Side-chain swaps in an antibody Fv against a putative Lactobacillus transcriptional regulator

The starting design is an antibody Fv modelled against a putative transcriptional regulator from Lactobacillus, where it sits on a patch of helices and adjoining loops. All structures and binding outcomes here are computed, and none comes from a laboratory measurement.

Target sequence: MKNRIKELRLKNHLTLRRLGKELDMYDSRISQYETGKRQPNIETWQKLADYFNVSVPYLQGFININIPNNFKFNSKKDAIDCIEKIMKALDISKEDLEKSIKDEKQD

Starting design: VH: QVQLVQSGAEVKKPGASVKVSCKAFGYTFTSHYIHWVRQAPGQGLEWVGWIYPDDGETNYAQKFQGRVTMTRDTSISTAYMELSRLRSDDTAVYYCARFLIKLYALDIWGQGTMVTVSS VL: DIQMTQSPSSVSASVGDRVTIACRASESIDDNLNWYQQRPGKAPQLLIYAASNLHSGVPSRFSGSGSGTDFTLTINSLQPEDFATYYCQQDHEFPLTFGGGTKLEIK

In silico complex, binder last:
Amino acid sequence: MKNRIKELRLKNHLTLRRLGKELDMYDSRISQYETGKRQPNIETWQKLADYFNVSVPYLQGFININIPNNFKFNSKKDAIDCIEKIMKALDISKEDLEKSIKDEKQD
Amino acid sequence: QVQLVQSGAEVKKPGASVKVSCKAFGYTFTSHYIHWVRQAPGQGLEWVGWIYPDDGETNYAQKFQGRVTMTRDTSISTAYMELSRLRSDDTAVYYCARFLIKLYALDIWGQGTMVTVSS
Amino acid sequence: DIQMTQSPSSVSASVGDRVTIACRASESIDDNLNWYQQRPGKAPQLLIYAASNLHSGVPSRFSGSGSGTDFTLTINSLQPEDFATYYCQQDHEFPLTFGGGTKLEIK
């Protein structure tokens, strides 16, 4: 699974060195993250996600829908449409969600 | 006050090893690369390598591959450079320096550690 | 490896003089060139980064210029405290390499 670091860097017209300067790391380390040769730690994932204004799962390539941390929906319908896309992308059924809710309440 | 403080001078015989320490003060140690640069008496500056204290990743100049080991102890904000199988042409002042990525430059240098290799 | 050639290797000048030090890279390094000052018995200190930017606290009589392969450090109105050795250093790629140094002696 390919992450979106390179895609987002290029979309923002950034060189590896420029992105490295924004994240306090060498361009070679950014390149290794882009290719998957090196995995960012959780703090680095969050720093990248915040910089690009995307969610960590979207950045990691696990989902195809960008849901940034401060994401706002224009309507309830838009929010439901987004939730349905996330559930489809992750193969989450309504039954799966309901089971997860029951398990948390029994704790 | 941001500073790097190095261990004291060392006198070694050929074939021995030396380990120089570099303690960081006044900044987040794990967020900045530490470079090691040496200077033989009356000579210019020579890059030895770097360490990234966050995960311990290193990069060594080819000349030192197999003889140098850079490590760190994040609990005491200290970087180390160990050079083995010493020879007389390793006699030099060894500096640690912080690399500030925003400038792409070595902005804070330790005071230097003289290592003398003599029979 | 990128070779850095400094000239002259030494220069004698008087207080108030204008001194120019040259640095040439063996291949283009864009503006990825730093200048350091080393006073006798002291560690080097950063003067100029990215070819032309003065580091904090560096007097305005220092200036840097150039890009590609040819770079200069200029000291306008030389002062007694400028007695030192000056090094250029490329940060374009590893290994980092320094020029051979220019020793500035006050007449």
């Amino acid at each position: 699974m390919k992450n979106r670091i390179k895609e987002l860097r290029l979309k923002n017209h950034l060189t590896l060195r420029r992105l490295g300067k924004e994240l306090d790391m060498y361009d070679s380390r950014i390149s290794q993250y882009e290719t998957g040769k090196r995995q960012p730690n959780i703090e680095t994932w969050q720093k990248l996600a915040d910089y690009f204004n995307v969610s960590v799962p979207y950045l990691q390539g696990f989902i195809n829908i960008n849901i940034p941390n401060n994401f706002k929906f224009n309507s309830k319908k838009d929010a439901i449409d987004c939730i349905e896309k996330i559930m489809k992308a992750l193969d989450i059924s309504k039954e799966d969600l309901e089971k997860s809710i029951k398990d948390e309440k029994q704790d | 006050q941001v500073q790097l403080v190095q261990s004291g001078a060392e006198v070694k015989k050929p074939g021995a090893s030396v380990k120089v320490s570099c303690k960081a003060f006044g900044y987040t140690f794990t967020s900045h690369y530490i470079h090691w640069v040496r200077q033989a008496p009356g000579q210019g500056l020579e890059w030895v390598g770097w360490i990234y204290p966050d995960d311990g990743e290193t990069n060594y100049a080819q000349k030192f591959q197999g003889r140098v080991t850079m490590t760190r102890d994040t609990s005491i904000s200290t970087a180390y450079m160990e050079l083995s199988r010493l020879r007389s042409d390793d006699t030099a002042v060894y500096y640690c320096a912080r690399f500030l990525i925003k400038l792409y430059a070595l902005d804070i240098w330790g005071q230097g550690t003289m290592v003398t290799v003599s029979s | 490896d990128i070779q850095m050639t400094q000239s002259p290797s030494s220069v004698s000048a008087s207080v108030g003089d204008r001194v120019t030090i040259a640095c040439r890279a063996s291949e283009s390094i864009d503006d990825n060139l730093n200048w350091y000052q080393q006073r006798p018995g002291k560690a080097p200190q950063l003067l100029i980064y990215a070819a032309s930017n003065l580091h904090s606290g560096v007097p305005s009589r220092f200036s840097g210029s150039g890009s590609g392969t040819d770079f200069t450090l200029t000291i306008n109105s030389l002062q007694p405290e400028d007695f030192a050795t000056y090094y250029c250093q490329q940060d374009h790629e590893f290994p980092l390499t320094f020029g051979g140094g220019t020793k500035l002696e006050i007449k």

Binder residues carry H: for the heavy chain or L: for the light chain, and unprefixed residues belong to the target. Numbering runs sequentially along each chain and follows no antibody scheme.

Much of the Fv gathers around the target loop residue Tyr26. H:Tyr33, H:Trp50, H:Phe99, H:Ile101, H:Tyr104 and L:Phe94 all lie against it, H:His35 hydrogen-bonds to it, and H:Tyr33 also bonds to its backbone. Target arginines supply charged contacts. Arg29 and Arg38 form salt bridges with H:Asp55 and H:Glu57, while Arg17 is held by L:Asn32 and L:Asp91.

Trial 1 makes the swap L:F94W in CDR-L3, which is predicted to be beneficial. The phenylalanine touches only Tyr26, whereas the larger indole also reaches Ser28. Elsewhere, H:Asp54 gains a hydrogen bond to Asn41 and L:Asp91 loses its salt bridge with Arg17. Broader packing may help, though these other changes blur the cause. This becomes the running best.

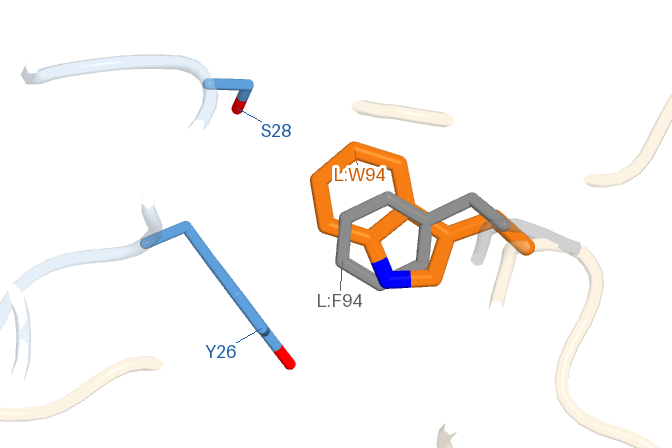
L:F94W beside target Tyr26 and Ser28, with the old side chain in gray, the new one in orange and target residues in blue. The close-ups each come from a single predicted structure, whose polar contacts are dashed; only those that persist from model to model count as bonds in the text.

Trial 2, H:I101V in CDR-H3, is computed to be favorable. Isoleucine lies across Lys21, Asp24, Met25 and Tyr26. Valine, one carbon smaller, gives up Tyr26 but keeps the rest, and the salt bridge between L:Asp91 and Arg17 returns. A shorter branched side chain may let the surrounding residues settle more comfortably. The swap is carried forward.

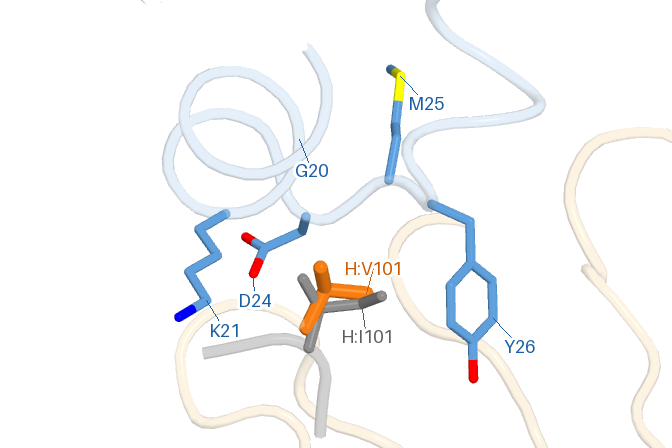
H:I101V with target Gly20, Lys21, Asp24, Met25 and Tyr26.

In trial 3, the CDR-H2 swap H:W50Y is predicted to be deleterious. Either ring rests against Tyr26, and the variant even picks up a backbone hydrogen bond from L:Asp91 to Arg17, so the contacts do not explain the result. Perhaps the broad indole covers Tyr26 better than a smaller phenol does. H:Trp50 stays.

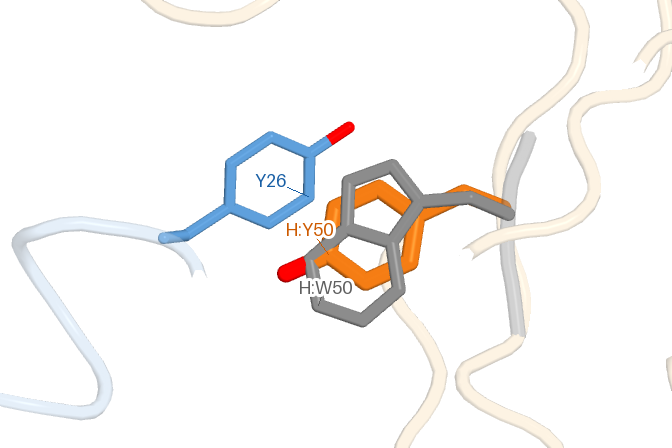
H:W50Y next to target Tyr26.

Trial 4 tests H:Y33I in CDR-H1, and the computed effect is strongly unfavorable. Isoleucine still touches Tyr26, but it loses Met25 and has no side-chain group that can bond to the Tyr26 backbone. H:Asp54 trades Asn41 for a salt bridge with Arg29, H:Tyr104 bonds to Asp27, L:Asn32 leans on Arg17, and H:Val101 leaves Lys21. The new contacts apparently cannot replace what the tyrosine provides, and the swap is dropped.

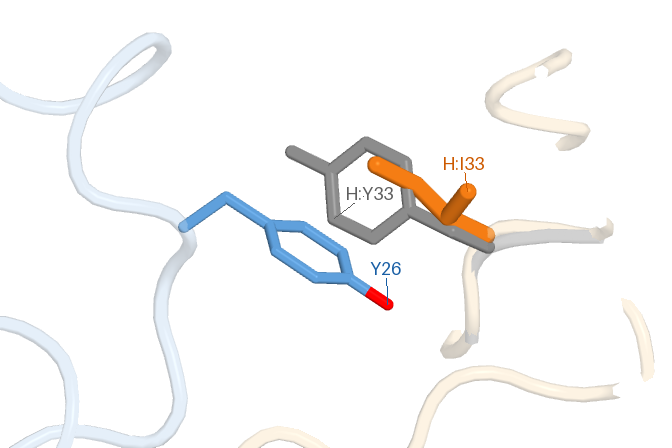
H:Y33I near target Tyr26, with the old binder laid onto the new pose.

Trial 5 is H:F99V in CDR-H3, predicted to be strongly beneficial. Both side chains contact Tyr26, and the differences appear further along the loop. The backbones of H:Val101 and H:Lys102 now hydrogen-bond to Asp24, and H:Val101 gains Tyr26 while releasing Lys21. A reasonable inference is that the phenyl ring crowds the site, and that valine keeps a nonpolar contact while letting the loop settle against Asp24. The running best now carries L:F94W, H:I101V and H:F99V.

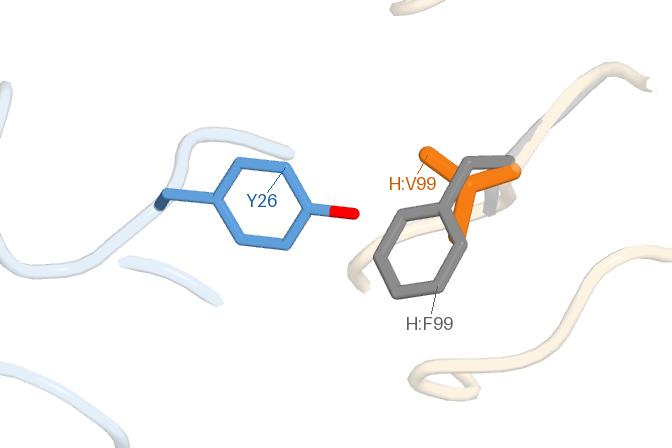
H:F99V beside target Tyr26.

With H:Y33T, trial 6 is computed to be strongly unfavorable. Threonine retains contact with Tyr26 but loses Met25 and the bond to the target backbone, and H:Trp50 comes away from Tyr26 too. Threonine does have a hydroxyl, but probably on too short a side chain to stand in for that of tyrosine. The running best is unchanged.

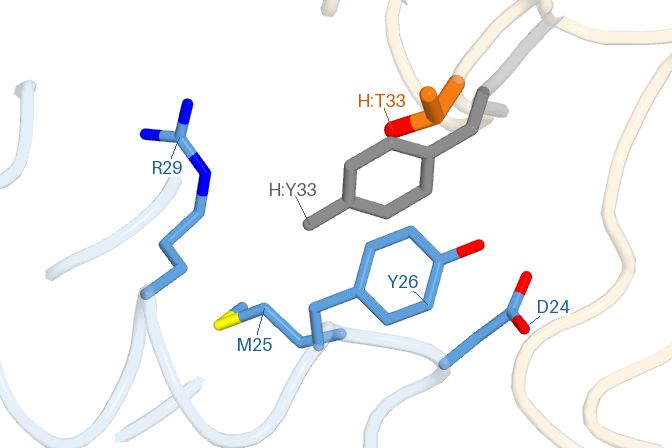
H:Y33T with target Asp24, Met25, Tyr26 and Arg29.

Trial 7 introduces H:Y104Q in CDR-H3 and is predicted to be deleterious. The tyrosine lies against Arg17, Lys21 and Tyr26. Glutamine hydrogen-bonds to both basic residues and still rests on Lys21, but no longer meets Tyr26. Arg17 also loses its hydrogen bond with L:Asn32 and its salt bridge with L:Asp91. The new polar bonds seem a poor trade for the ring's packing and those light-chain contacts, so H:Tyr104 is kept.

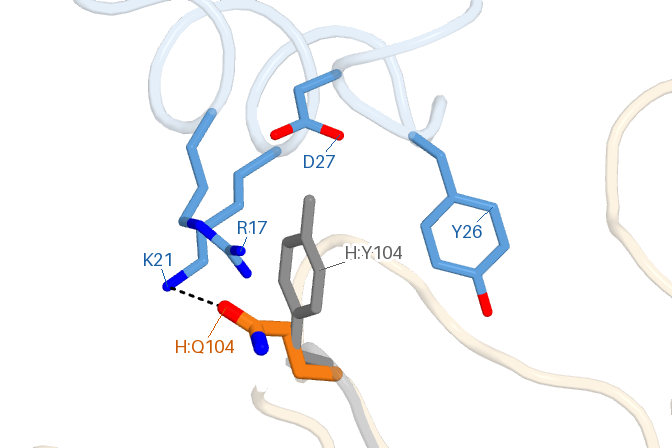
H:Y104Q among target Arg17, Lys21, Tyr26 and Asp27.

The swap in trial 8, H:K102G in CDR-H3, is computed to be strongly unfavorable. Lysine bonds to Asp24 through its backbone, whereas the glycine variant docks differently and only grazes Gln32 at this position. Glycine could in principle make the same backbone bond, so the cause may be its extra flexibility unsettling the loop. The swap is discarded.

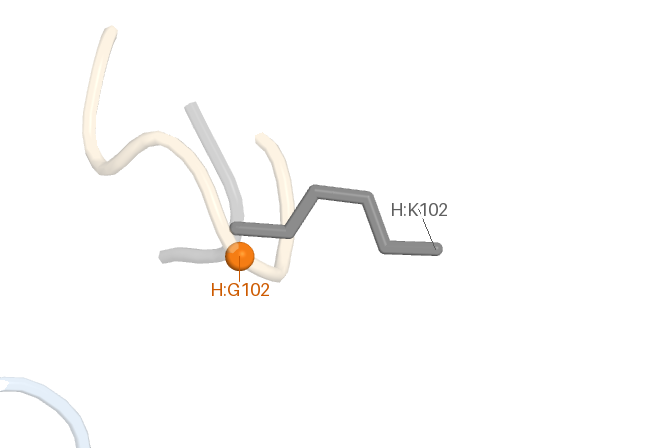
H:K102G with the old binder laid onto the new pose and no target residue close enough to draw.

Trial 9, H:Y33W, is predicted to be strongly deleterious. Tryptophan covers Met25 and Tyr26 and adds Arg29, but the hydrogen bond to the Tyr26 backbone disappears. The pose shifts, H:Trp50 loses Tyr26, and H:Glu57 stops packing against Arg38. The larger ring may push the partners out of register, and H:Tyr33 remains.

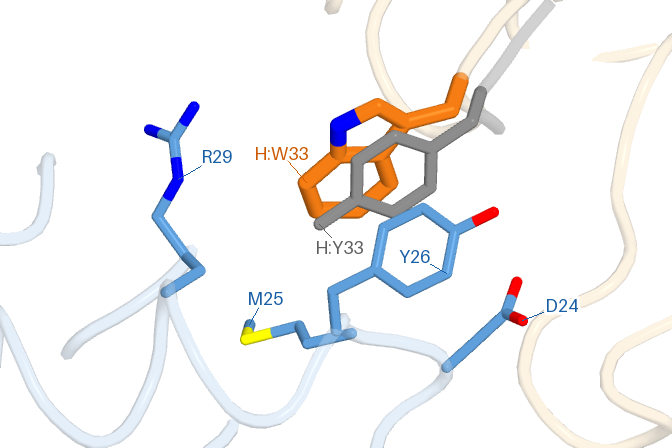
H:Y33W alongside target Asp24, Met25, Tyr26 and Arg29.

For trial 10, L:W94Y is computed to be strongly unfavorable. The tryptophan rests on Tyr26, but the tyrosine variant cannot be placed reliably on the target, leaving no new contacts to interpret. Since both phenylalanine and tryptophan fit here, the hydroxyl may be the problem, though that is a guess. The running best keeps L:Trp94.

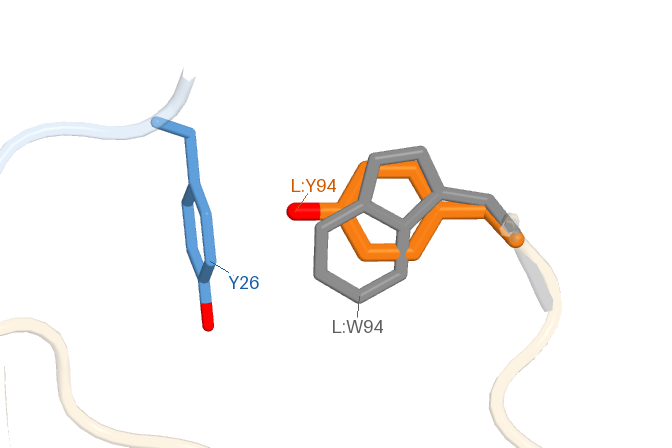
L:W94Y near target Tyr26, with the variant laid onto the earlier design's pose.

Trial 11 makes H:Y104V, and the prediction is strongly deleterious. Valine only brushes Arg17 and Lys21 and misses Tyr26 entirely. Together with the glutamine result, this suggests that the position needs reach: glutamine can still engage the long basic side chains, valine hardly can, and tyrosine spans them and Tyr26 as well. The swap is not kept.

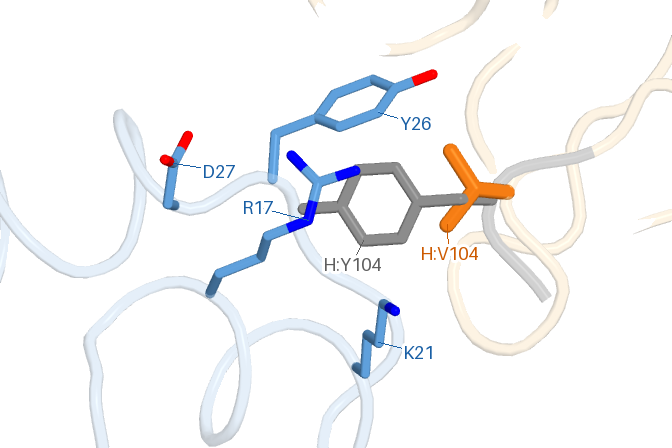
H:Y104V with target Arg17, Lys21, Tyr26 and Asp27.

In trial 12, H:Y52E in CDR-H2 is computed to be strongly unfavorable. The tyrosine lies against Arg29, and with glutamate no dependable pose emerges. An acid beside an arginine sounds attractive, but H:Asp55 and H:Glu57 already pair with Arg29. Another carboxylate may overload an acidic loop while removing a flat surface that suits arginine. H:Tyr52 stays.

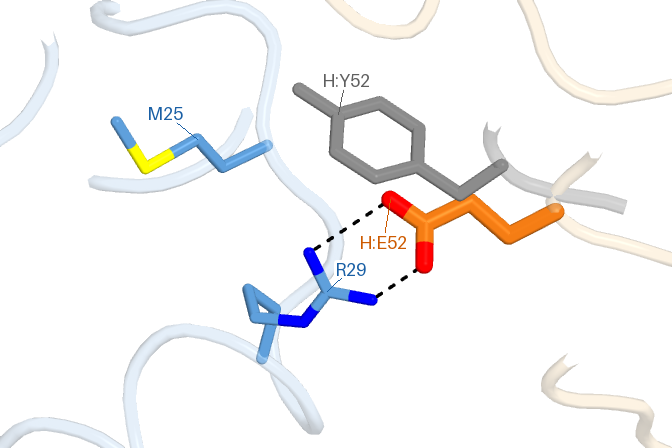
H:Y52E beside target Met25 and Arg29.

Trial 13, L:D91Y in CDR-L3, is predicted to be neutral. Aspartate holds Arg17 through a salt bridge and a backbone hydrogen bond, while tyrosine makes only glancing contact with it. The contacts alone would suggest a penalty. One possibility is that the charge pair gains little beyond the cost of stripping water from it. The running best retains the aspartate.

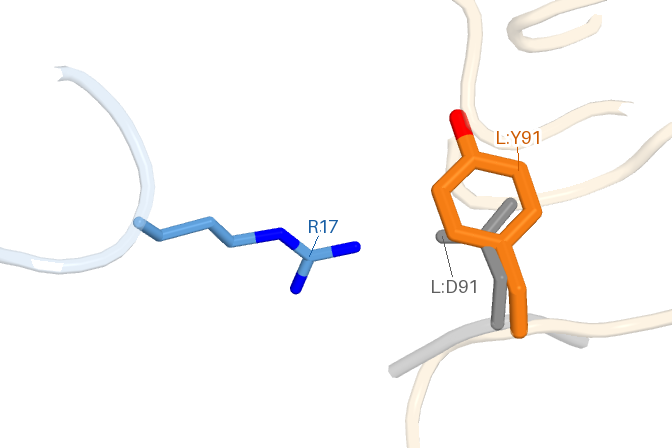
L:D91Y next to target Arg17.

Trial 14 tries H:Y33R, which is computed to be strongly unfavorable. In place of the tyrosine's defined contacts with Met25 and Tyr26, there is no trustworthy docking arrangement. A flexible, positively charged side chain plausibly makes a poor substitute for a ring, especially near Arg29. The swap is set aside.

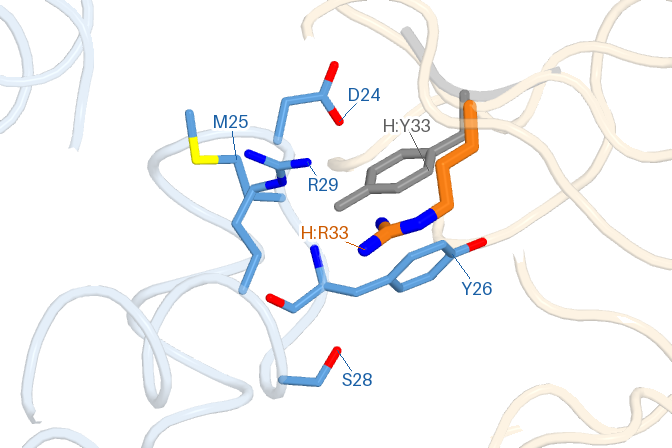
H:Y33R with target Asp24, Met25, Tyr26, Ser28 and Arg29, the variant laid onto the earlier design's pose.

H:Y33F, in trial 15, is predicted to be strongly deleterious. Phenylalanine preserves the packing against Met25 and Tyr26, and only the hydrogen bond to the Tyr26 backbone goes missing. Because this swap removes just the hydroxyl, it is the cleanest evidence that the bond matters, and it fits the other replacements here, none of which is seen to make that bond. H:Tyr33 is retained.

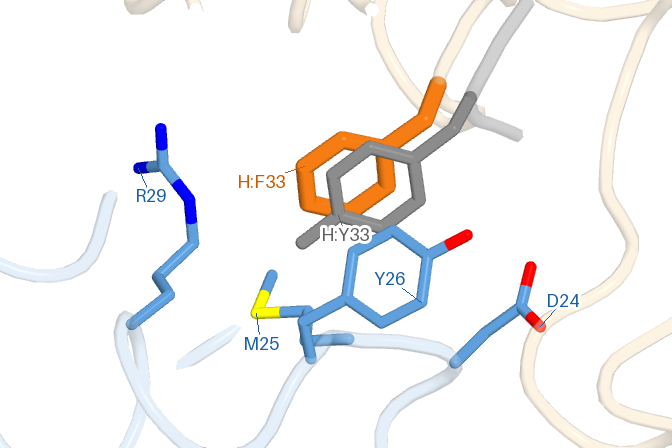
H:Y33F among target Asp24, Met25, Tyr26 and Arg29.

Trial 16 restores the starting residue with L:W94F and is predicted to be neutral. In the running best, the tryptophan contacts Tyr26 but no longer Ser28. Phenylalanine does the same, and H:His35 gains packing against Tyr26. The earlier advantage of tryptophan seems to depend on context, perhaps fading with the changes in CDR-H3. The running best stays as it is.

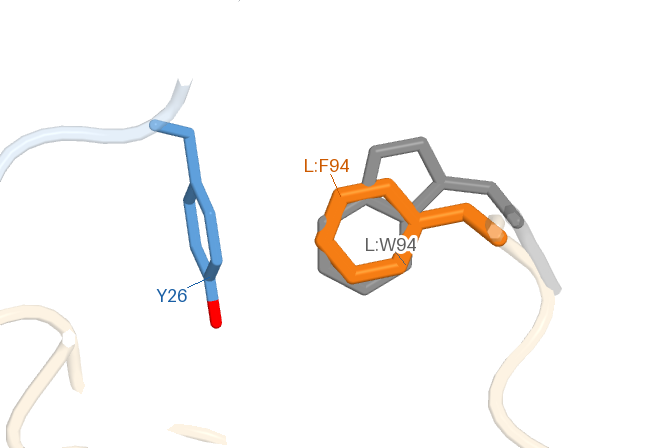
L:W94F beside target Tyr26.

Trial 17, H:K102S, is computed to be unfavorable. The backbone bond to Asp24 is lost, serine finds no lasting partner on the target, and the Fv adopts a different pose. The penalty is milder than with glycine, which fits a role for this side chain in shaping the loop, although the contacts do not show why lysine does better. H:Lys102 is kept.

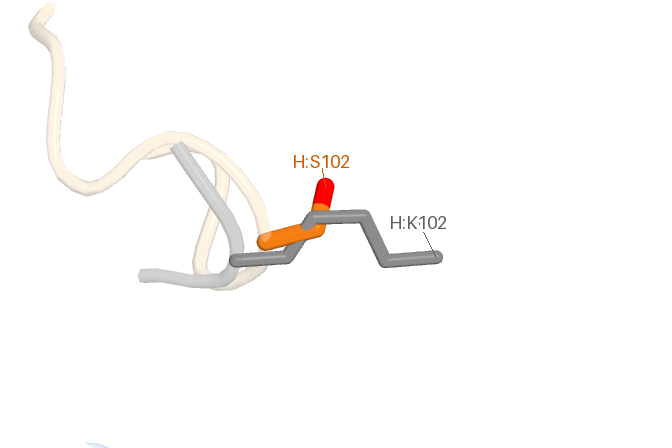
H:K102S with the old binder laid onto the new pose and no target residue near enough to show.

The best design overall is the one from trial 5, combining L:F94W, H:I101V and H:F99V. It is predicted to be far more favorable than the start, and its interface is modelled with confidence.

Final design: VH: QVQLVQSGAEVKKPGASVKVSCKAFGYTFTSHYIHWVRQAPGQGLEWVGWIYPDDGETNYAQKFQGRVTMTRDTSISTAYMELSRLRSDDTAVYYCARVLVKLYALDIWGQGTMVTVSS VL: DIQMTQSPSSVSASVGDRVTIACRASESIDDNLNWYQQRPGKAPQLLIYAASNLHSGVPSRFSGSGSGTDFTLTINSLQPEDFATYYCQQDHEWPLTFGGGTKLEIK

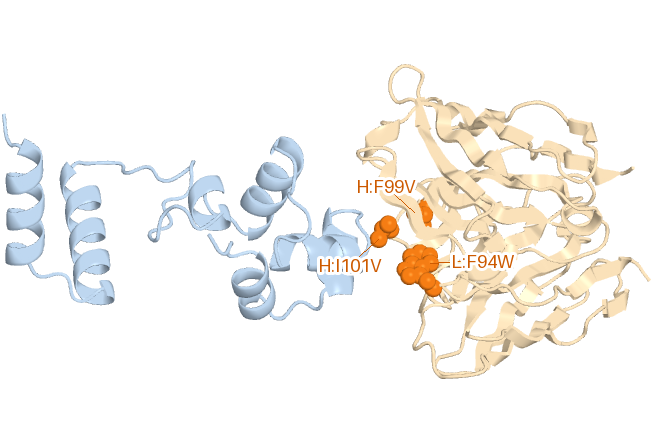
The whole final complex, with the target in pale blue, the binder in pale orange and the side chains that differ from the start as orange spheres.

The predictions favor a binder that surrounds Tyr26 without crowding it. The clearest requirement is H:Tyr33, whose ring covers Met25 and Tyr26 while its hydroxyl bonds to the target backbone. Large aromatics are also favored at H:Trp50 against Tyr26, H:Tyr52 against Arg29, and H:Tyr104 across Arg17, Lys21 and Tyr26. By contrast, H:99 and H:101 do better with compact valines, in a loop that keeps H:Lys102 and offers its backbone to Asp24. L:94 accepts tryptophan or phenylalanine, and L:91 tolerates tyrosine in place of aspartate. H:His35 bonds to Tyr26, and H:Asp55 and H:Glu57 pair with Arg29 and Arg38, though no swap tests their worth.

The predictions argue against replacing H:Tyr33, even with phenylalanine, and against shrinking H:Trp50, H:Lys102 or H:Tyr104, adding an acid at H:52, or putting tyrosine at L:94.